The target is a TonB-dependent receptor plug domain-containing protein.

Target sequence (residues named without a prefix): MRVRAQLAMLAGLLVLSACAASSQAGGPARDRNRITAAEMEAVNARTAMDAVRRLRSSWLRGVGGARPVVYVDNIRMGGLEVLERMAVEDISELRFMSGPDATTRYGTGHMGGAILVSTKR

Starting antibody Fv (heavy chain H: and light chain L:, each numbered sequentially): VH: QVQLVESGPEMRKPGESLKISCKTSGYNFRYYWIAWVRQLPGKGLQWMGIINPAEGETRYHPSVQGHVTMSTDSSLTTAYLQWSSLKASDTGIYYCARVEFFPTKKQELESWGQGTLVTVSS VL: DIQLTQSPDSLAVSLGERATINCKSSQSLLNSNNGKNLLAWYQHKSGQPPKLLFFWGSTRASGVSDRFSGSGSGTDFTLTIDNLQAEDVALYYCQHYYNLRFNFGQGTKLEIK

Here is the predicted structure of the unmutated complex.
């Protein structure tokens, strides 16, 4: 049984805050639903899970016991264990989608939302 | 080295129960889904279902939904496929496979068990 | 509900010649998020587990002879076997993954003419 996708990709992008902060380091507060590759590097995160815990731990809280579903390049991969095996160097960004928004996009079974991993091209 | 070793051939009569196993080694069991794929006599490969050892999430092909049960035992790094009541039409070869949805050149792309022959006849 | 239809259902080819197997998808398999086609090819020989030949349509799996090639994009994909050898006699399948569901084509039986 096999459909596999490659995790190796190219350079990440930086998104800067609009307030007095122009830095991408230390988890900028401007977009709470996004983690950039630069933010993950700045905190020396090793895995996607490490990055989320350090920068956006609220994404992991879930709703009513339901945890986020993880997508990689829009491919459903499983639960939070996916983030534990994904190396930051392969990731261009992480995004969070709320339960209602994830349900609209992906259907039922997304009450805890979704975490969207974009790999480097 | 990644290995999946399935339990041996089974002979049963219709209506009997059966549980076959897929023992894994050489990798972190909870990081990969396990798929079950069968080949019935004269037919092509048919996906039966997948199970996530980390959380126990399952998906079954509609043709086997309610007829088989997949499970895992993390302490034994083993996946199971189980029938409560076999049918003669269940005769076939059953493969387990470690699923990689996102293969890379750095990782082993897939690993399959050797297959378990299940024969159900009167 | 993506359907994969292979053609032909069976194929007899002389040793040393070229075998061509087609797979058509009811929907595009191109993942716009990463630019990859979500299609794999498998070889299944009697008495052995299935063997991955190609993933992402045309990316060769480790250990697969360069006589094999995978091509196509979107809805139309082709597996080509050049300089056919006796060991290539097998069933061949295309496969697509979507939302925790896998779809195999019906298979193509390849024989020596």
């Amino acid at each position: 049984m096999r459909v596999r996708a490659q995790l190796a990709m190219l350079a990440g992008l930086l998104v800067l805050s609009a307030c007095a902060a122009s830095s991408q380091a230390g988890g900028p507060a401007r977009d709470r639903n996004r983690i950039t590759a630069a933010e993950m590097e700045a905190v020396n995160a090793r895995t996607a899970m490490d990055a989320v815990r350090r920068l956006r731990s609220s994404w992991l809280r879930g709703v009513g016991g339901a945890r986020p579903v993880v997508y990689v390049d829009n491919i459903r991969m499983g639960g939070l264990e996916v983030l534990e095996r994904m190396a930051v160097e392969d990731i261009s960004e992480l995004r969070f989608m709320s339960g209602p928004d994830a349900t609209t996009r992906y259907g039922t079974g997304h009450m805890g939302g979704a975490i969207l991993v974009s790999t480097k091209r | 080295q990644v290995q999946l070793v399935e339990s041996g051939p089974e002979m049963r009569k219709p209506g009997e129960s059966l549980k076959i196993s897929c023992k894994t080694s050489g990798y972190n069991f909870r990081y990969y889904w396990i798929a079950w794929v069968r080949q019935l006599p004269g037919k092509g490969l048919q996906w039966m279902g997948i199970i996530n050892p980390a959380e126990g999430e399952t998906r079954y092909h509609p043709s086997v939904q309610g007829h088989v049960t997949m499970s895992t035992d993390s302490s034994l790094t083993t996946a199971y496929l189980q029938w409560s009541s076999l049918k003669a039409s269940d005769t076939g070869i059953y493969y387990c496979a470690r699923v990689e949805f996102f293969p890379t050149k750095k990782q082993e792309l897939e690993s399959w068990g050797q297959g378990t022959l299940v024969t159900v006849s009167s | 509900d993506i359907q994969l239809t292979q053609s032909p259902d069976s194929l007899a080819v002389s040793l040393g010649e070229r075998a061509t197997i087609n797979c058509k998808s009811s929907q595009s398999l191109l993942n716009s998020n990463n630019g990859k086609n979500l299609l794999a090819w498998y070889q299944h020989k009697s008495g052995q587990p299935p063997k991955l030949l190609f993933f992402w349509g045309s990316t060769r799996a480790s250990g697969v002879s360069d006589r094999f090639s995978g091509s196509g994009s979107g809805t139309d994909f082709t597996l080509t076997i050049d300089n056919l050898q006796a060991e290539d006699v097998a069933l061949y399948y295309c496969q697509h993954y979507y939302n925790l569901r896998f779809n195999f084509g019906q298979g193509t039986k390849l024989e020596i003419k």

Every structure here is computed, and binding outcomes are inferred from those structures rather than measured.

What does E to R at position H:55 do to the starting design, the first baseline?

Prediction: Binding is predicted to stay about the same. In CDR-H2, H:E55 lies near the target's like-charged E81, whereas H:R55 rests against G78 and G79 in a shifted pose. Reversing the charge brings no evident net benefit, so the baseline stands.

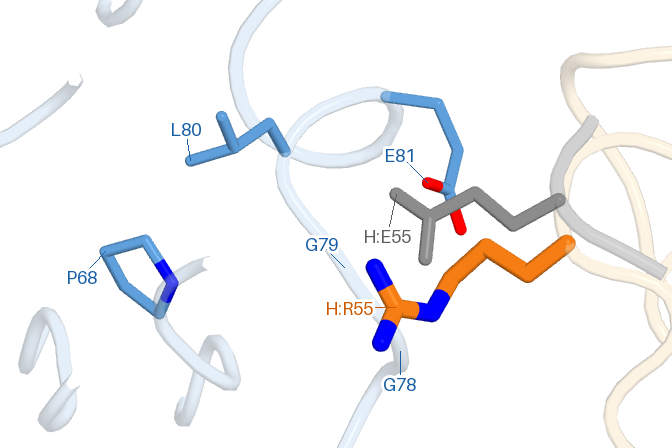
E to R at position H:55, with the old side chain gray, the new one orange and target residues, including G78, G79 and E81, blue. Here and below, any dashes link polar atoms that lie close in one sampled model; the discussion ignores those that don't recur across predictions.

How does a variant fare that combines R to Y at position H:98, F to P at position H:101, N to D at position L:99 and L to I at position L:100?

Prediction: The combination is predicted to impair binding severely. In the baseline, H:F101 lies against target M77 and L:L100 against R76, while the other two residues make no lasting contact. The variant cannot be placed reliably on the target, so its contacts are unknown. Proline may distort CDR-H3, but no single edit can be blamed.

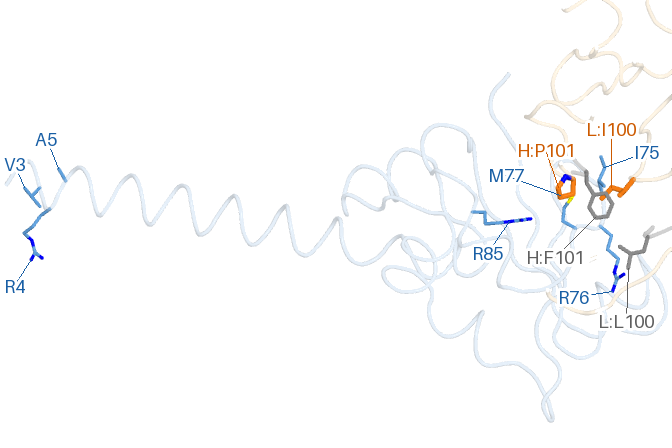
F to P at position H:101 and L to I at position L:100, with target I75, R76, M77 and R85.

What follows from N to Q at position H:52?

Prediction: This edit is predicted to greatly impair binding. H:N52 in CDR-H2 hydrogen-bonds to target E81, but glutamine merely leans on it. The pose shifts, and L:Y97 loses its contacts with I75 and the R76 backbone. The extra methylene probably puts the amide out of position.

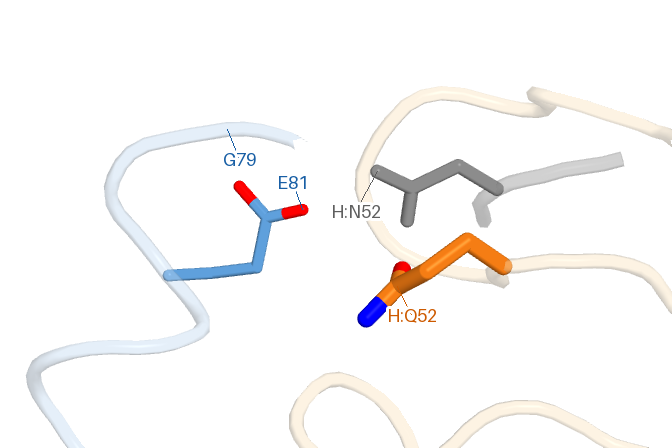
N to Q at position H:52, with target G79 and E81.

What happens with F to L at position H:102, L to S at position H:109, S to E at position L:32 and G to A at position L:57?

Prediction: Together they are predicted to improve binding. In CDR-H3, H:F102 touches target V72 and T119; with a shift in pose, leucine meets V72, I75 and M77. It may fit this hydrophobic patch better. The other three positions make no stable contact before or after, but no edit is tested alone, so the credit belongs to the set. All four enter the baseline.

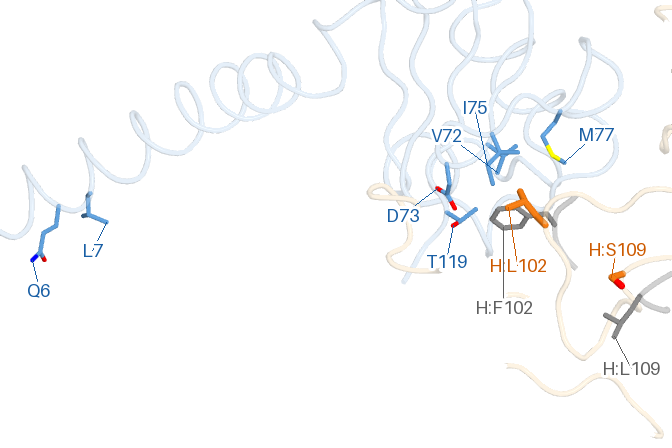
F to L at position H:102 and L to S at position H:109, with target V72, I75, M77 and T119.

How does this baseline respond to Y to N at position H:31?

Prediction: Asparagine is predicted to impair binding sharply. H:Y31 in CDR-H1 lies against target E84 and R85 and hydrogen-bonds to E84. Asparagine keeps the packing and a backbone hydrogen bond with R85 but loses E84 altogether, probably because it is too short to span both helical residues.

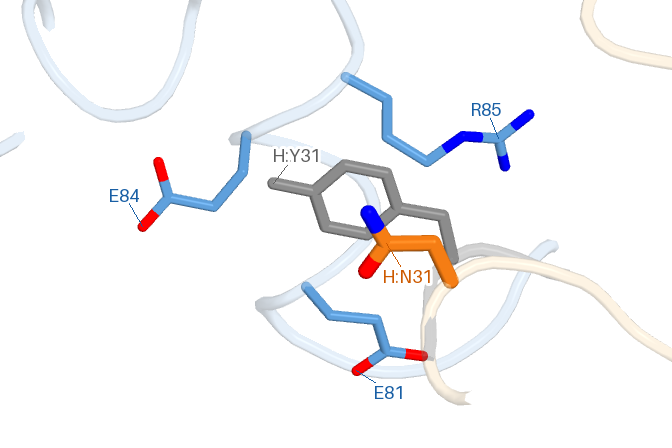
Y to N at position H:31, with target E81, E84 and R85.

What is the effect of N to P at position L:31?

Prediction: Binding is predicted to be heavily impaired. L:N31 in CDR-L1 hydrogen-bonds to the backbone of target D73. Proline, which has no polar side chain, touches I75 instead, and that nonpolar contact seems a poor substitute for a bond to the target's loop.

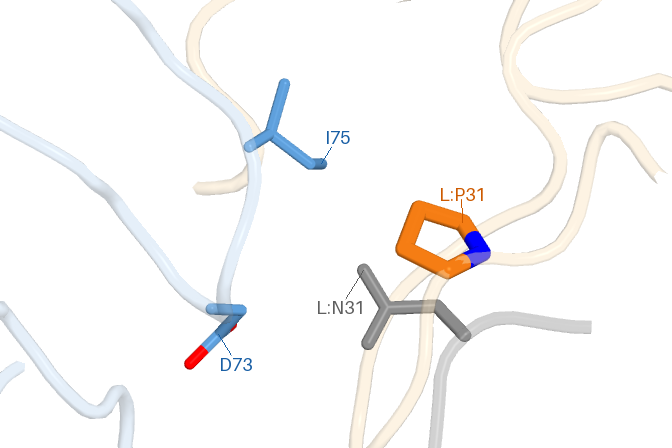
N to P at position L:31, with target D73 and I75.

What about L to T at position H:102?

Prediction: The variant is predicted to impair binding greatly. Leucine reaches target V72, I75 and M77, while threonine retains only V72. A shorter, partly polar side chain likely covers this hydrophobic strand surface poorly.

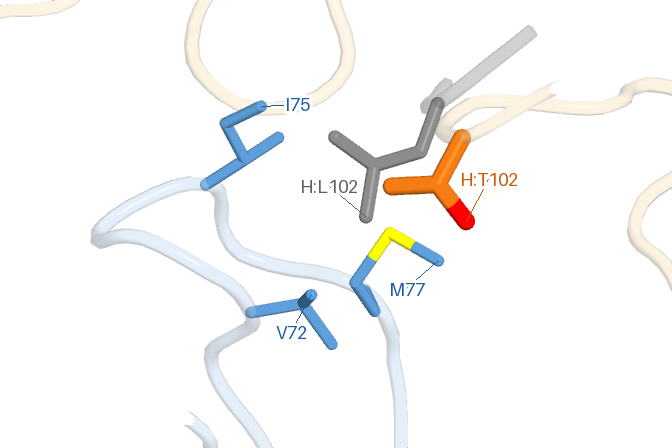
L to T at position H:102, with target V72, I75 and M77.

How does E to D at position H:55 compare with the baseline?

Prediction: Aspartate is predicted to improve binding. Glutamate holds a negative charge near target E81, whereas the shorter aspartate makes no persistent contact. Reduced repulsion is a plausible reason. Arginine also removes the like charge, yet without a gain, perhaps because its bulk and the shifted pose offset the relief. H:D55 is carried forward.

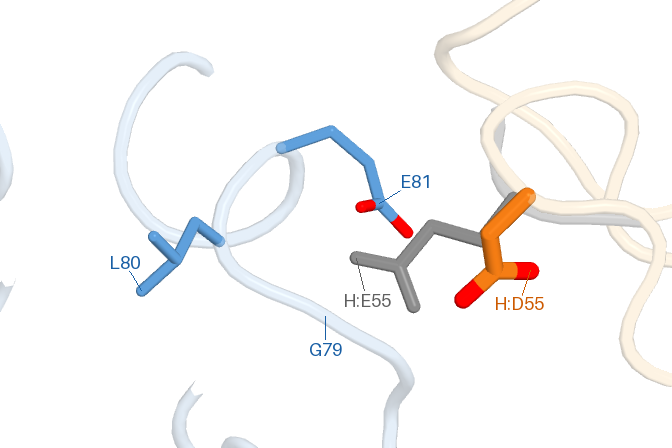
E to D at position H:55, with target G79, L80 and E81.

What does Y to F at position H:31 do?

Prediction: It is predicted to strongly impair binding. Tyrosine now contacts target E81, E84 and R85, with a hydrogen bond to E84. Phenylalanine still lies against E84 and R85 and forms a backbone hydrogen bond with R85, but loses the E84 bond and the E81 contact. L:Y98 also parts from I75. The hydroxyl appears to matter, beyond the ring itself.

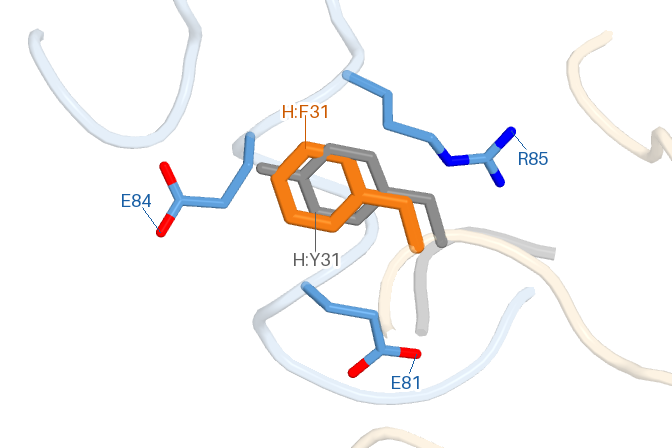
Y to F at position H:31, with target E81, E84 and R85.

And Y to I at position H:31?

Prediction: Isoleucine, too, is predicted to impair binding severely. It touches target E84 and R85, but lacks tyrosine's E84 hydrogen bond and E81 contact. Elsewhere, the salt bridge from H:E100 to R85 breaks and L:L100 leaves R76. All three replacements at H:31 lose the bond to E84, suggesting that it helps anchor the antibody on this helix.

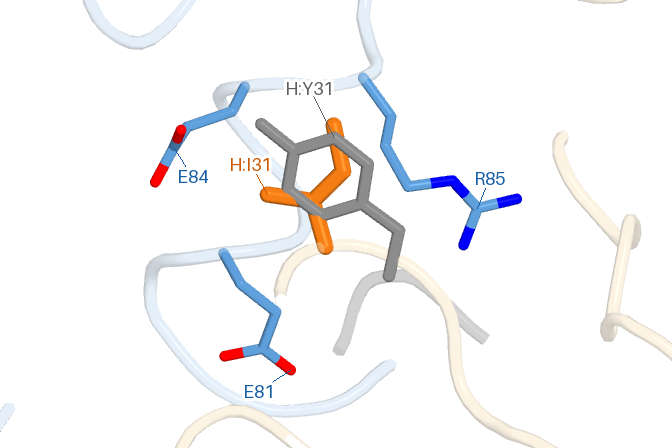
Y to I at position H:31, with target E81, E84 and R85.

What comes of F to M at position H:101?

Prediction: This CDR-H3 edit is predicted to improve binding. Both side chains rest on target M77, so the contacts do not explain the gain. Flexible methionine may simply settle more comfortably than a rigid ring. H:M101 joins the baseline.

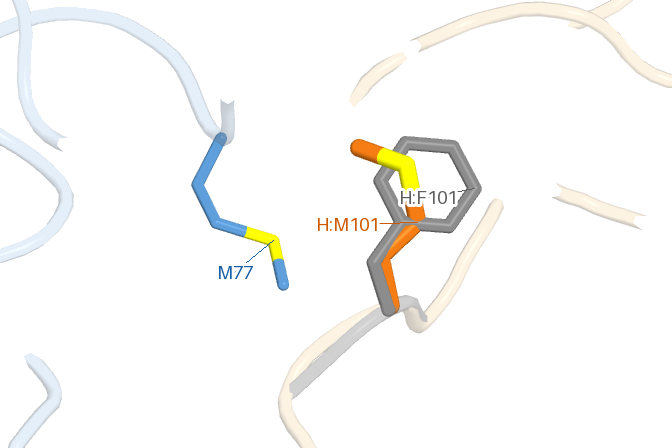
F to M at position H:101, with target M77.

How does a variant with N to H at position L:34 fare?

Prediction: Histidine is predicted to impair binding by a wide margin. L:N34 sits against target D73 and hydrogen-bonds to it, while histidine only grazes T119, K120 and R121. L:N31 loses its bond to the D73 backbone, and L:L38 leaves I75. New hydrogen bonds from L:N33 to D73 and from H:K105 to the R85 backbone apparently cannot make up for the disruption of CDR-L1 contacts.

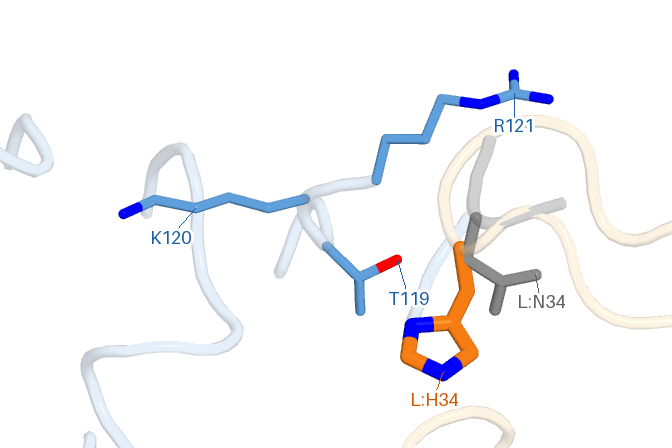
N to H at position L:34, with the old binder overlaid on the new pose and target T119, K120 and R121.

What results from L to A at position H:102?

Prediction: The edit is predicted to impair binding. In the current baseline leucine contacts target M77, R85 and M86, and alanine keeps only M77. H:Y32 loses its bond to R85, H:P103 leaves V72 and H:T104 leaves D90. New contacts, including a salt bridge from H:K106 to D90, seem not to compensate. As with threonine, the side chain is probably too small.

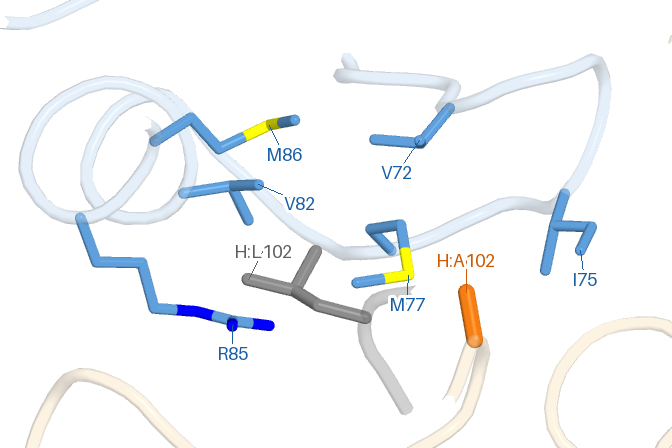
L to A at position H:102, with target M77, R85 and M86.

What happens with P to T at position H:103?

Prediction: Threonine is predicted to impair binding greatly. It keeps proline's contact with target V72 and adds M77. However, H:R30 loses its salt bridge to E84, H:Y31 its E81 contact and H:Y32 its bond to R85. H:Y31 gains a backbone bond with R85, and L:N33 a contact with N74. Proline's rigidity may hold CDR-H3 in a shape that lets CDR-H1 sit well.

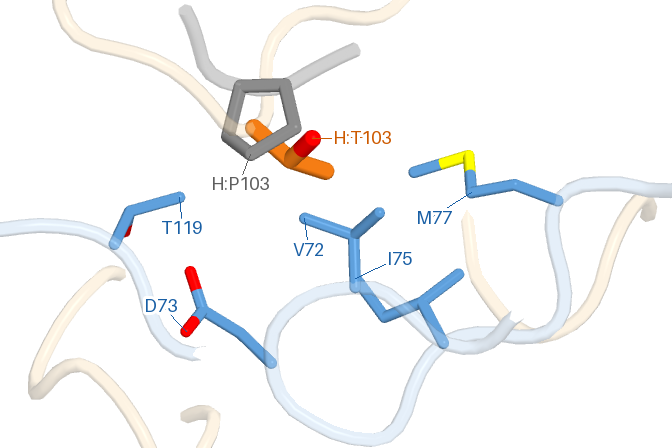
P to T at position H:103, with target V72, I75 and M77.

The best design overall carries H:D55, H:M101, H:L102, H:S109, L:E32 and L:A57, which together are predicted to improve binding greatly over the start.

Its sequence: VH: QVQLVESGPEMRKPGESLKISCKTSGYNFRYYWIAWVRQLPGKGLQWMGIINPADGETRYHPSVQGHVTMSTDSSLTTAYLQWSSLKASDTGIYYCARVEMLPTKKQESESWGQGTLVTVSS VL: DIQLTQSPDSLAVSLGERATINCKSSQSLLNENNGKNLLAWYQHKSGQPPKLLFFWASTRASGVSDRFSGSGSGTDFTLTIDNLQAEDVALYYCQHYYNLRFNFGQGTKLEIK

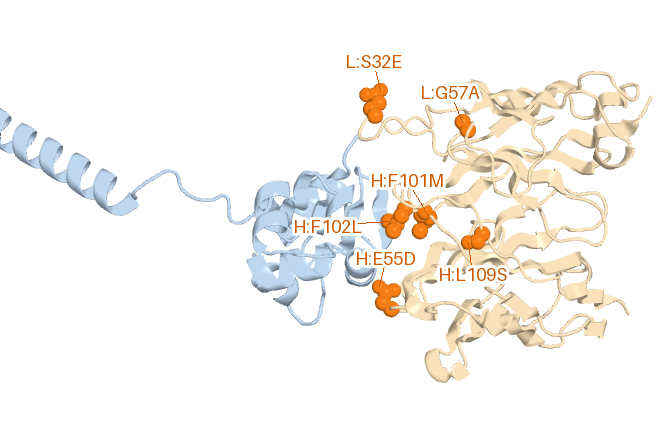
The whole final complex, with the target pale blue, the binder pale orange and side chains that differ from the start as orange spheres.

Along the target's charged helix, the predictions favor well-placed polar groups: tyrosine at H:31 bonding to E84, and a short asparagine at H:52 bonding to E81. The modelled interface also includes H:Y32 bonding to R85 and salt bridges from H:R30 to E84, H:E100 to R85 and H:E57 to R76, though no edit tests these positions.

Around V72, M77 and M86, they favor a nonpolar stretch of CDR-H3, with methionine at H:101, leucine at H:102 and proline at H:103. At the D73 loop, they favor hydrogen-bonding asparagines at L:31 and L:34, while L:L38 and L:Y98 cover nearby I75.

Near E81, short aspartate at H:55 is preferred to glutamate. The predictions argue against removing the H:31 hydroxyl, lengthening H:52, shrinking H:102, putting threonine at H:103, or giving up the light chain's existing hydrogen bonds to D73.